Substitutions in a minibinder against a bacterial uracil-DNA glycosylase-like protein

The target was a bacterial uracil-DNA glycosylase-like domain-containing protein.

Target sequence: MSGAGPHSLILGSFPGERSLKEGRYYAHPRNAFWYIMGRLFNAGPELPYEERLERLSSVGIALWDVLLTCRRTGSMDGSIIEDGAVPNDLLDFFLEHPTITAIFFNGQKAARLFERLVTPGLGEISLRFERKILPSTSPAYASKSLERKIEEWSVLPGAGPPLS

Starting binder sequence: MKKDIYEYRIARRPKIGGYLPLANIFTDVKEAEAEILKLAKEYPEELSIYAYNVNTNTAREYKRIR

Predicted starting complex, target first:
Amino acid sequence: MSGAGPHSLILGSFPGERSLKEGRYYAHPRNAFWYIMGRLFNAGPELPYEERLERLSSVGIALWDVLLTCRRTGSMDGSIIEDGAVPNDLLDFFLEHPTITAIFFNGQKAARLFERLVTPGLGEISLRFERKILPSTSPAYASKSLERKIEEWSVLPGAGPPLS
Amino acid sequence: MKKDIYEYRIARRPKIGGYLPLANIFTDVKEAEAEILKLAKEYPEELSIYAYNVNTNTAREYKRIR
């Protein structure tokens, strides 16, 4: 990563309501993402947000989401209506960042949206990537403990052993 | 289609990824243009307005600042 660009991309489905309001990835205080990044990369919530981003960038990790825009059913944050959802221009992003060879999905919905909305347009570029679905960091996903999530997320390249 | 209908959304480019959309959705492009200029005074990174075509479910970058 240092001087060469990112090797891995973490993709969520669409920013949560707090993230849209604040313009920051995974801004909800109960989202496990930044706690997990703290354990694996020393990029935890005790640091200023911009420093967390710098630490992830330094180890070759980029962040984004599959969707640029979508509609929701009623007031439920997790209810994405796939009809009318528009993906981000991920083809252009992958062309801009030729060093990315691994995609890690934050949850099953991100992976499903990627396969439906992005993969058909990638052509042979889709063969470049290793892909892995990781347990969602959303507070609504409670079926796995934080420690189990940290363990599964530790497959990210450059992850250190879990910190205390 | 006889008529395109656009919704506009402003997005920030963080240091380590693509554009991150903000909460507000505009139907009047002049309002989006006024807002992005205000945000440019607060944020040093690149900002864009994306135009979403409601009828075709497509989006394009309409304007980029910085």

All structures and binding effects described here were predicted, and none was measured.

The first variant changed G to S at position 18, in the binder's second strand, where glycine grazed target Y25, L63, W64 and F93. The predicted binding outlook was negative relative to the parent, the best design so far. No reliable bound arrangement emerged, suggesting that even a small side chain was hard to accommodate.

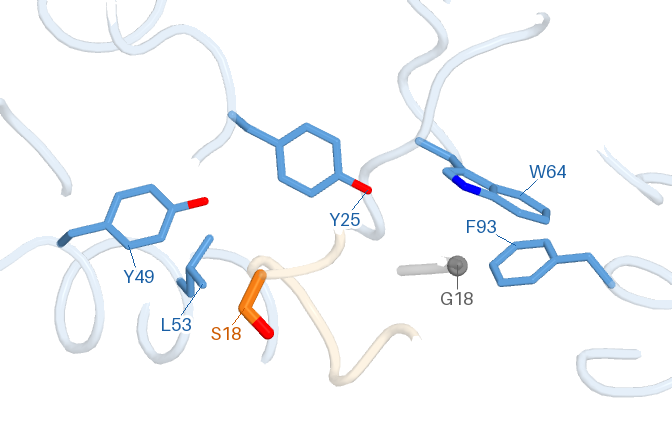
G to S at position 18, overlaid on the parent's pose, with the old residue gray, the new one orange, and target residues including Y25, W64 and F93 blue. The close-ups each come from a single predicted structure, whose polar contacts are dashed; only those that persist from model to model count as bonds in the text.

E to Q at position 7 replaced a first-strand glutamate that formed a salt bridge with target R71. The change seemed to do little to predicted binding, and the parent stayed. Neutral glutamine made no steady contact, so the bridge probably contributed little.

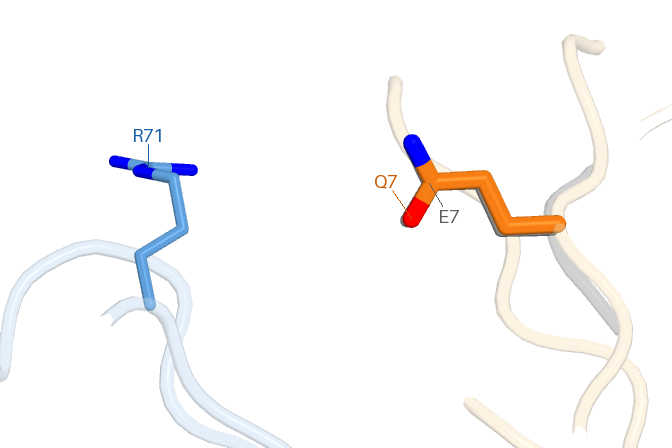
E to Q at position 7, beside target R71.

Y to S at position 19 shortened a second-strand residue whose backbone hydrogen-bonded to target W64. In the prediction, this left the binder holding the target about as tightly, and the parent was retained. Serine kept the bond, which evidently needed no aromatic ring.

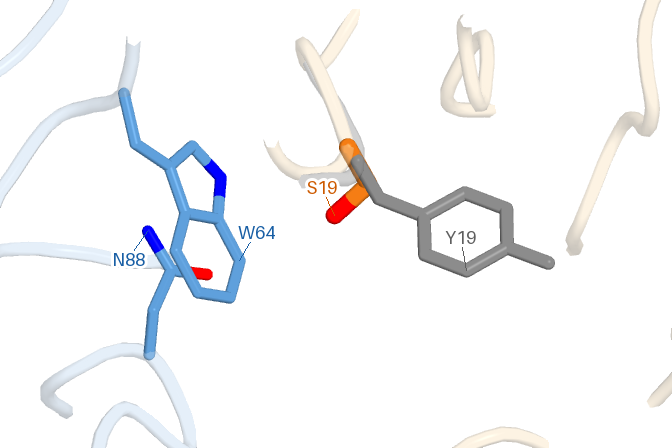
Y to S at position 19, near target W64 and N88.

L to K at position 20 replaced a second-strand leucine that rested against target P15, G23, R24 and Y25. After this substitution, the binder was expected to lose affinity relative to the parent. It could not be placed with confidence, perhaps because burying a charge against proline and tyrosine rings was costly.

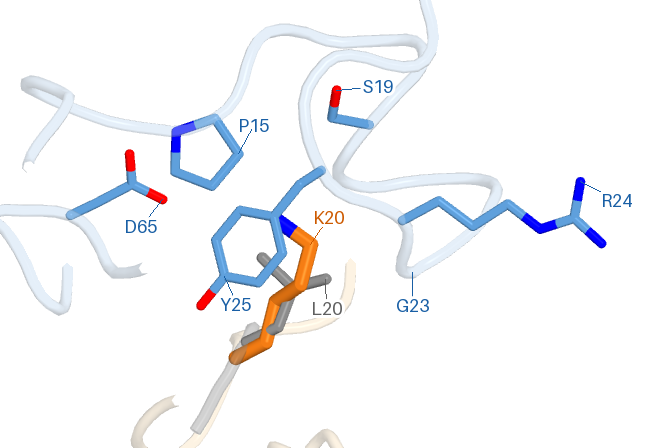
L to K at position 20, among target P15, G23, R24 and Y25.

G to M at position 18 put a long, flexible side chain where glycine lightly met target Y25, L63, W64 and F93. As a result, predicted affinity was lost. As with serine, the bound arrangement was uncertain, which suggested a problem of space or backbone shape more than polarity.

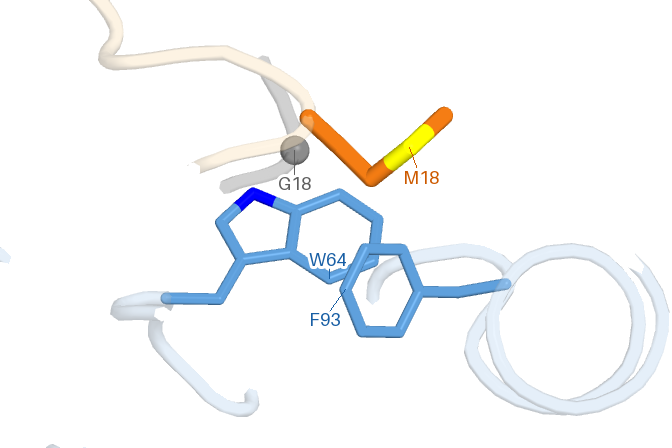
G to M at position 18, near target W64 and F93.

I to L at position 16 altered a loop residue that nestled against target L53, L56, S57 and L63 and shared a backbone hydrogen bond with that L63. The computed binding outlook was unfavorable. No dependable pose was found, hinting that this hydrophobic patch was sensitive to branching even at equal side-chain size.

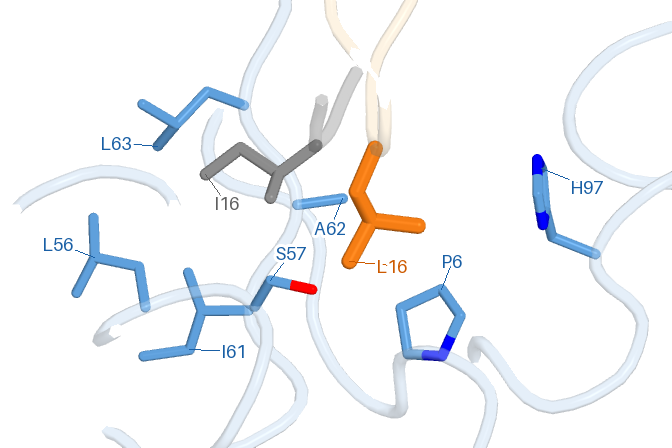
I to L at position 16, near target L56, S57 and L63.

A to Y at position 59 enlarged a fourth-strand residue that only brushed target L68 and V86. The change seemed to hurt predicted binding. The binder's placement became uncertain, possibly because the ring needed more room than was available.

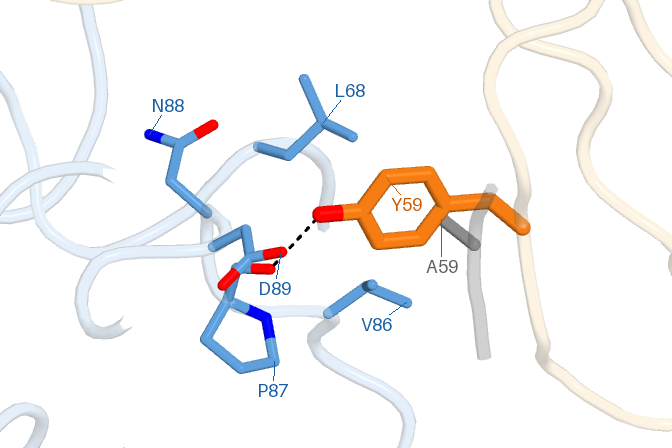
A to Y at position 59, near target L68, V86 and N88.

Y to Q at position 19 again replaced the tyrosine whose backbone bonded to target W64. This probably left the modelled binding about as tight, and the parent stayed. The bond survived, as it had with serine, supporting a role mainly for the backbone.

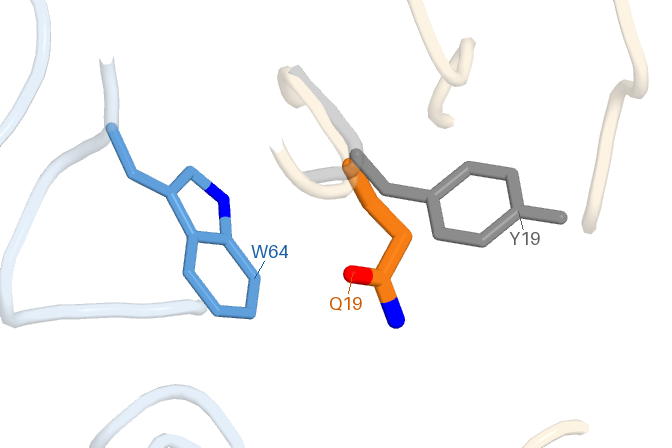
Y to Q at position 19, beside target W64.

Y to I at position 52 replaced a third-strand ring lying against target T69 and V86. After this substitution, the binder showed a predicted gain in affinity and became the new parent. Isoleucine kept only the T69 contact, while binder R9 gained a hydrogen bond to that same threonine. The smaller side chain, well suited to a strand, may have let the sheet settle more favorably.

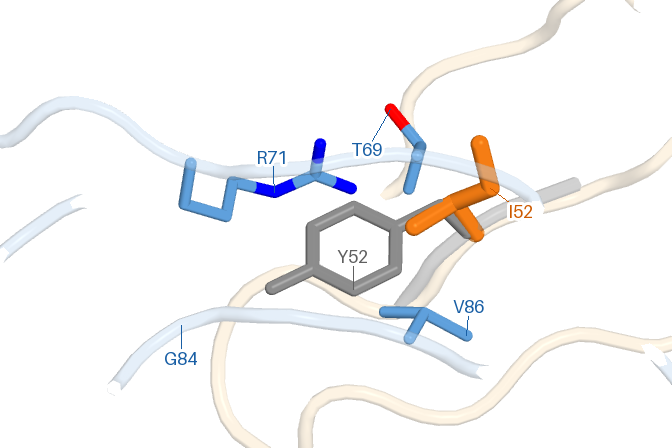
Y to I at position 52, near target T69 and V86.

A to P at position 23 altered a loop alanine that touched target L20 and shared a backbone hydrogen bond with it. As a result, computed affinity fell. Proline, which has no amide hydrogen, lost the bond and scarcely reached that leucine. This apparently outweighed new contacts from binder R9, R12 and I52.

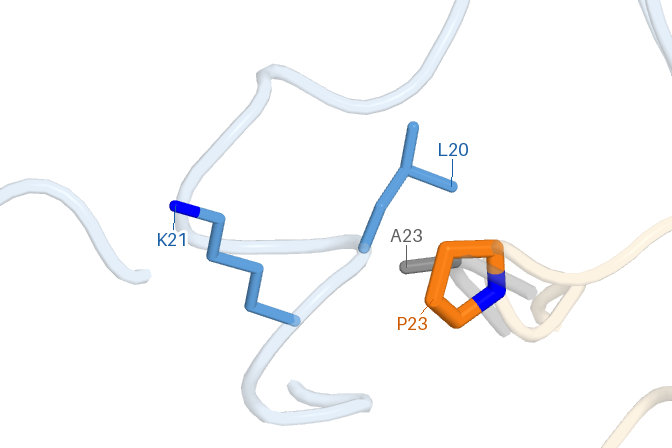
A to P at position 23, beside target L20 and K21.

Y to K at position 50 replaced a third-strand tyrosine resting on target L68. The predicted binding outlook was positive, and this variant became the parent. Lysine still lay against target L68, which also gained packing from binder I52 and a hydrogen bond from binder R9 to its backbone. A slimmer, flexible chain may have given these neighbors better access.

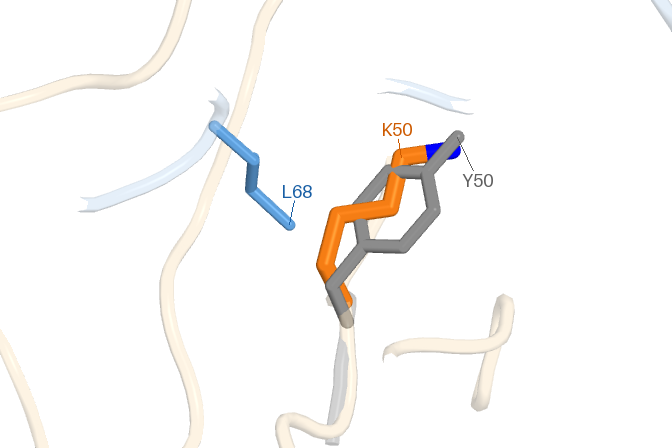
Y to K at position 50, beside target L68.

G to I at position 18 introduced a branched side chain where glycine skimmed target Y25, L63, W64 and F93. The change seemed to hurt predicted binding severely. Isoleucine packed against target Y25, L53 and L63, but binder R9, R12 and I16 lost interactions with target T69, G23 and L53, respectively. The added bulk probably displaced the surrounding interface.

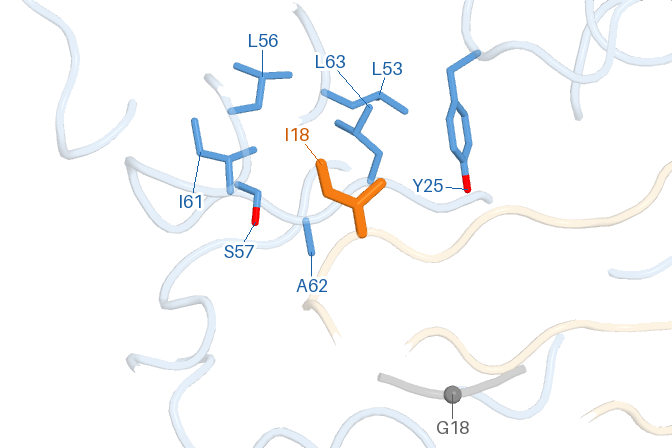
G to I at position 18, with the parent overlaid on the new pose, near target Y25, L53 and L63.

A to P at position 23 was tried again, now in the parent carrying K50, where alanine still packed and bonded with target L20. This probably left the binder less tightly bound, according to the prediction. Proline kept the packing this time, and binder R13 gained a hydrogen bond to target H97, making the missing backbone bond a likely cause in both backgrounds.

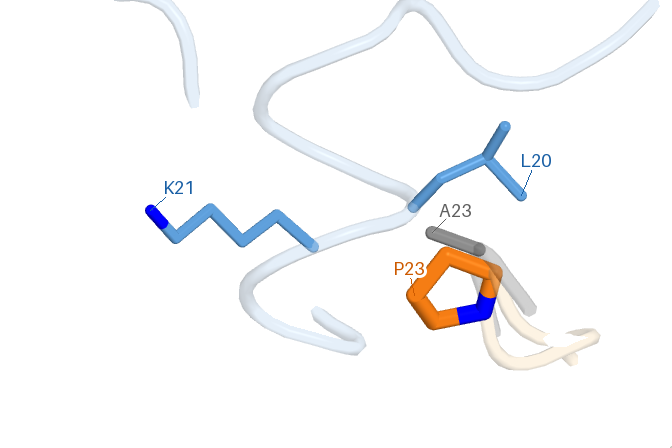
A to P at position 23, near target L20 and K21.

The next variant combined R to K at position 12 with P to I at position 14, both in the first strand. Arginine lay against target G23 and hydrogen-bonded to its backbone, while proline hardly reached target Y25 and L53. After these substitutions, the binder was expected to gain affinity, and both were carried forward. Lysine preserved arginine's contacts, and isoleucine packed against both of proline's target neighbors. Better hydrophobic filling was a plausible reason, but neither substitution was tested alone.

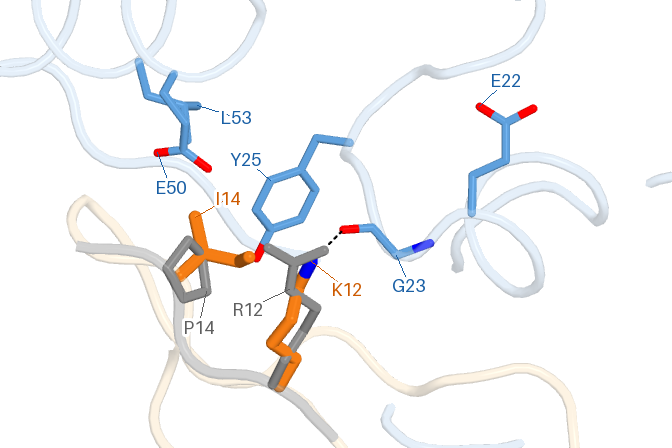
R to K at position 12 and P to I at position 14, near target G23, Y25 and L53.

A to G at position 23 removed the methyl group from a residue that touched target L20 and K21 and bonded to the former's backbone. As a result, modelled affinity was lost. Glycine held no steady contact, probably because it offered less surface and loosened the loop.

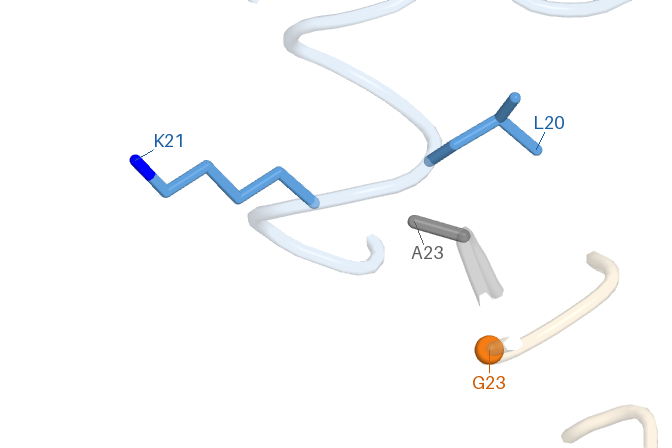
A to G at position 23, beside target L20 and K21.

L to V at position 20 shortened the binder side chain spanning target P15, G23, R24 and Y25. The predicted binding outlook was negative. Valine reached only G23 and Y25, and binder P21 lost contact with target L68, suggesting that valine was too short for this patch.

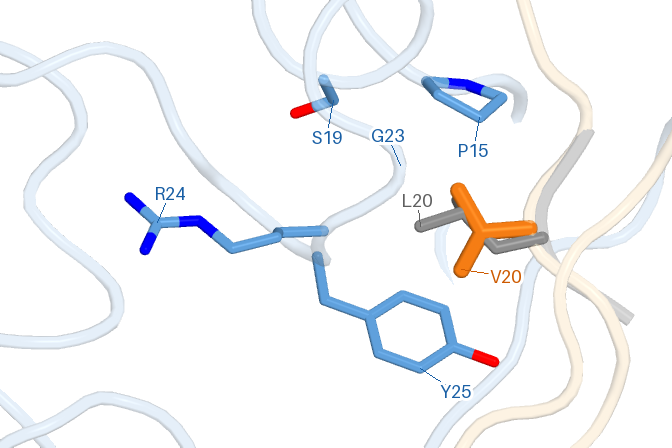
L to V at position 20, among target P15, G23, R24 and Y25.

Y to R at position 43 came together with K to W at position 50. The loop tyrosine grazed target K21, E22 and G23, and the lysine rested on target L68. The pair seemed to hurt predicted binding greatly. Arginine made no steady contact, and tryptophan retained target L68 while binder P21 lost it. Crowding by the large ring was possible, but the two effects could not be separated.

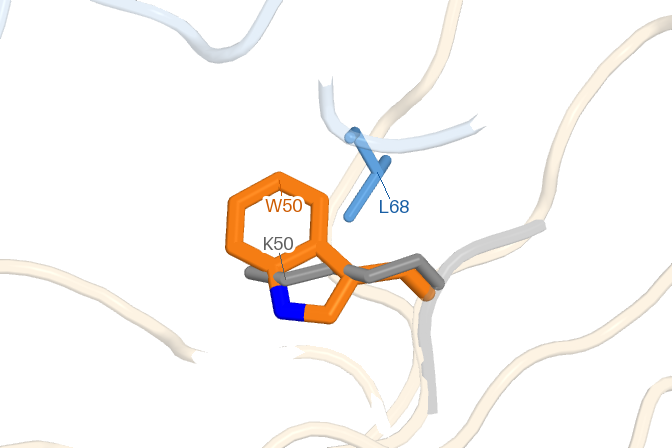
K to W at position 50, beside target L68.

L to Y at position 20 placed a ring where leucine met target P15, G23, R24 and Y25. This probably left the modelled binding looser. Tyrosine kept those contacts and added hydrogen bonds to the backbones of target S19 and R24. However, binder P21 lost target L68 and binder A23 lost its backbone bond, so the ring may have shifted the adjoining segment.

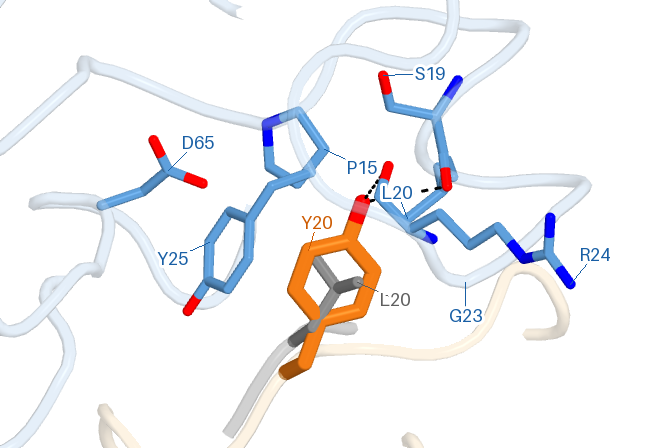
L to Y at position 20, among target P15, S19, R24 and Y25.

G to Y at position 18 added a ring where glycine made glancing contact with target Y25, L63, W64 and F93. After this substitution, the binder showed a predicted loss in affinity relative to the parent. Tyrosine lay against target W64 and F93 and hydrogen-bonded to target E96. These contacts did not explain the loss, though it fit a need for glycine's small size or backbone freedom.

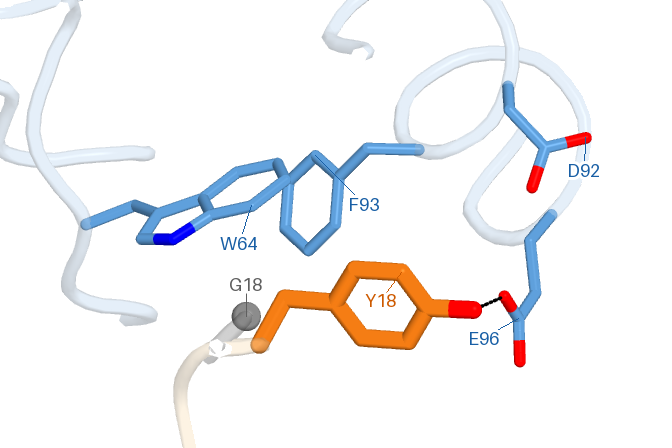
G to Y at position 18, near target W64, F93 and E96.

The best design overall carried R to K at position 12, P to I at position 14, Y to K at position 50 and Y to I at position 52. It was predicted to bind far better than the start, with a confidently modelled interface.

Final binder sequence: MKKDIYEYRIAKRIKIGGYLPLANIFTDVKEAEAEILKLAKEYPEELSIKAINVNTNTAREYKRIR

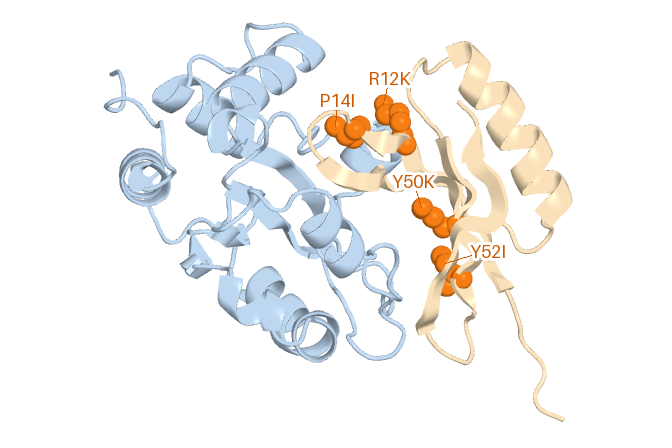
The final complex, with the target pale blue, the binder pale orange, and side chains that differ from the start as orange spheres.

Overall, the predictions favored closely fitted aliphatic side chains: binder I16 against target L53, L56 and L63, binder L20 across target P15 and G23 to Y25, and binder I14, introduced alongside K12, against target Y25 and L53. They also favored lysine at binder position 50 and isoleucine at 52 over tyrosines beside target L68 and T69. Alanine at binder position 23 supplied both a small packing surface and a backbone bond to target L20. Binder position 19 tolerated smaller polar residues, and the salt bridge from position 7 appeared dispensable.

The predictions disfavored every tested replacement of binder G18, along with leucine at 16, a charged, shorter or aromatic residue at 20, proline or glycine at 23, tyrosine at 59, and arginine at 43 paired with tryptophan at 50. They generally preferred side chains that fitted while preserving their neighbors' interactions to bulkier ones that added contacts of their own.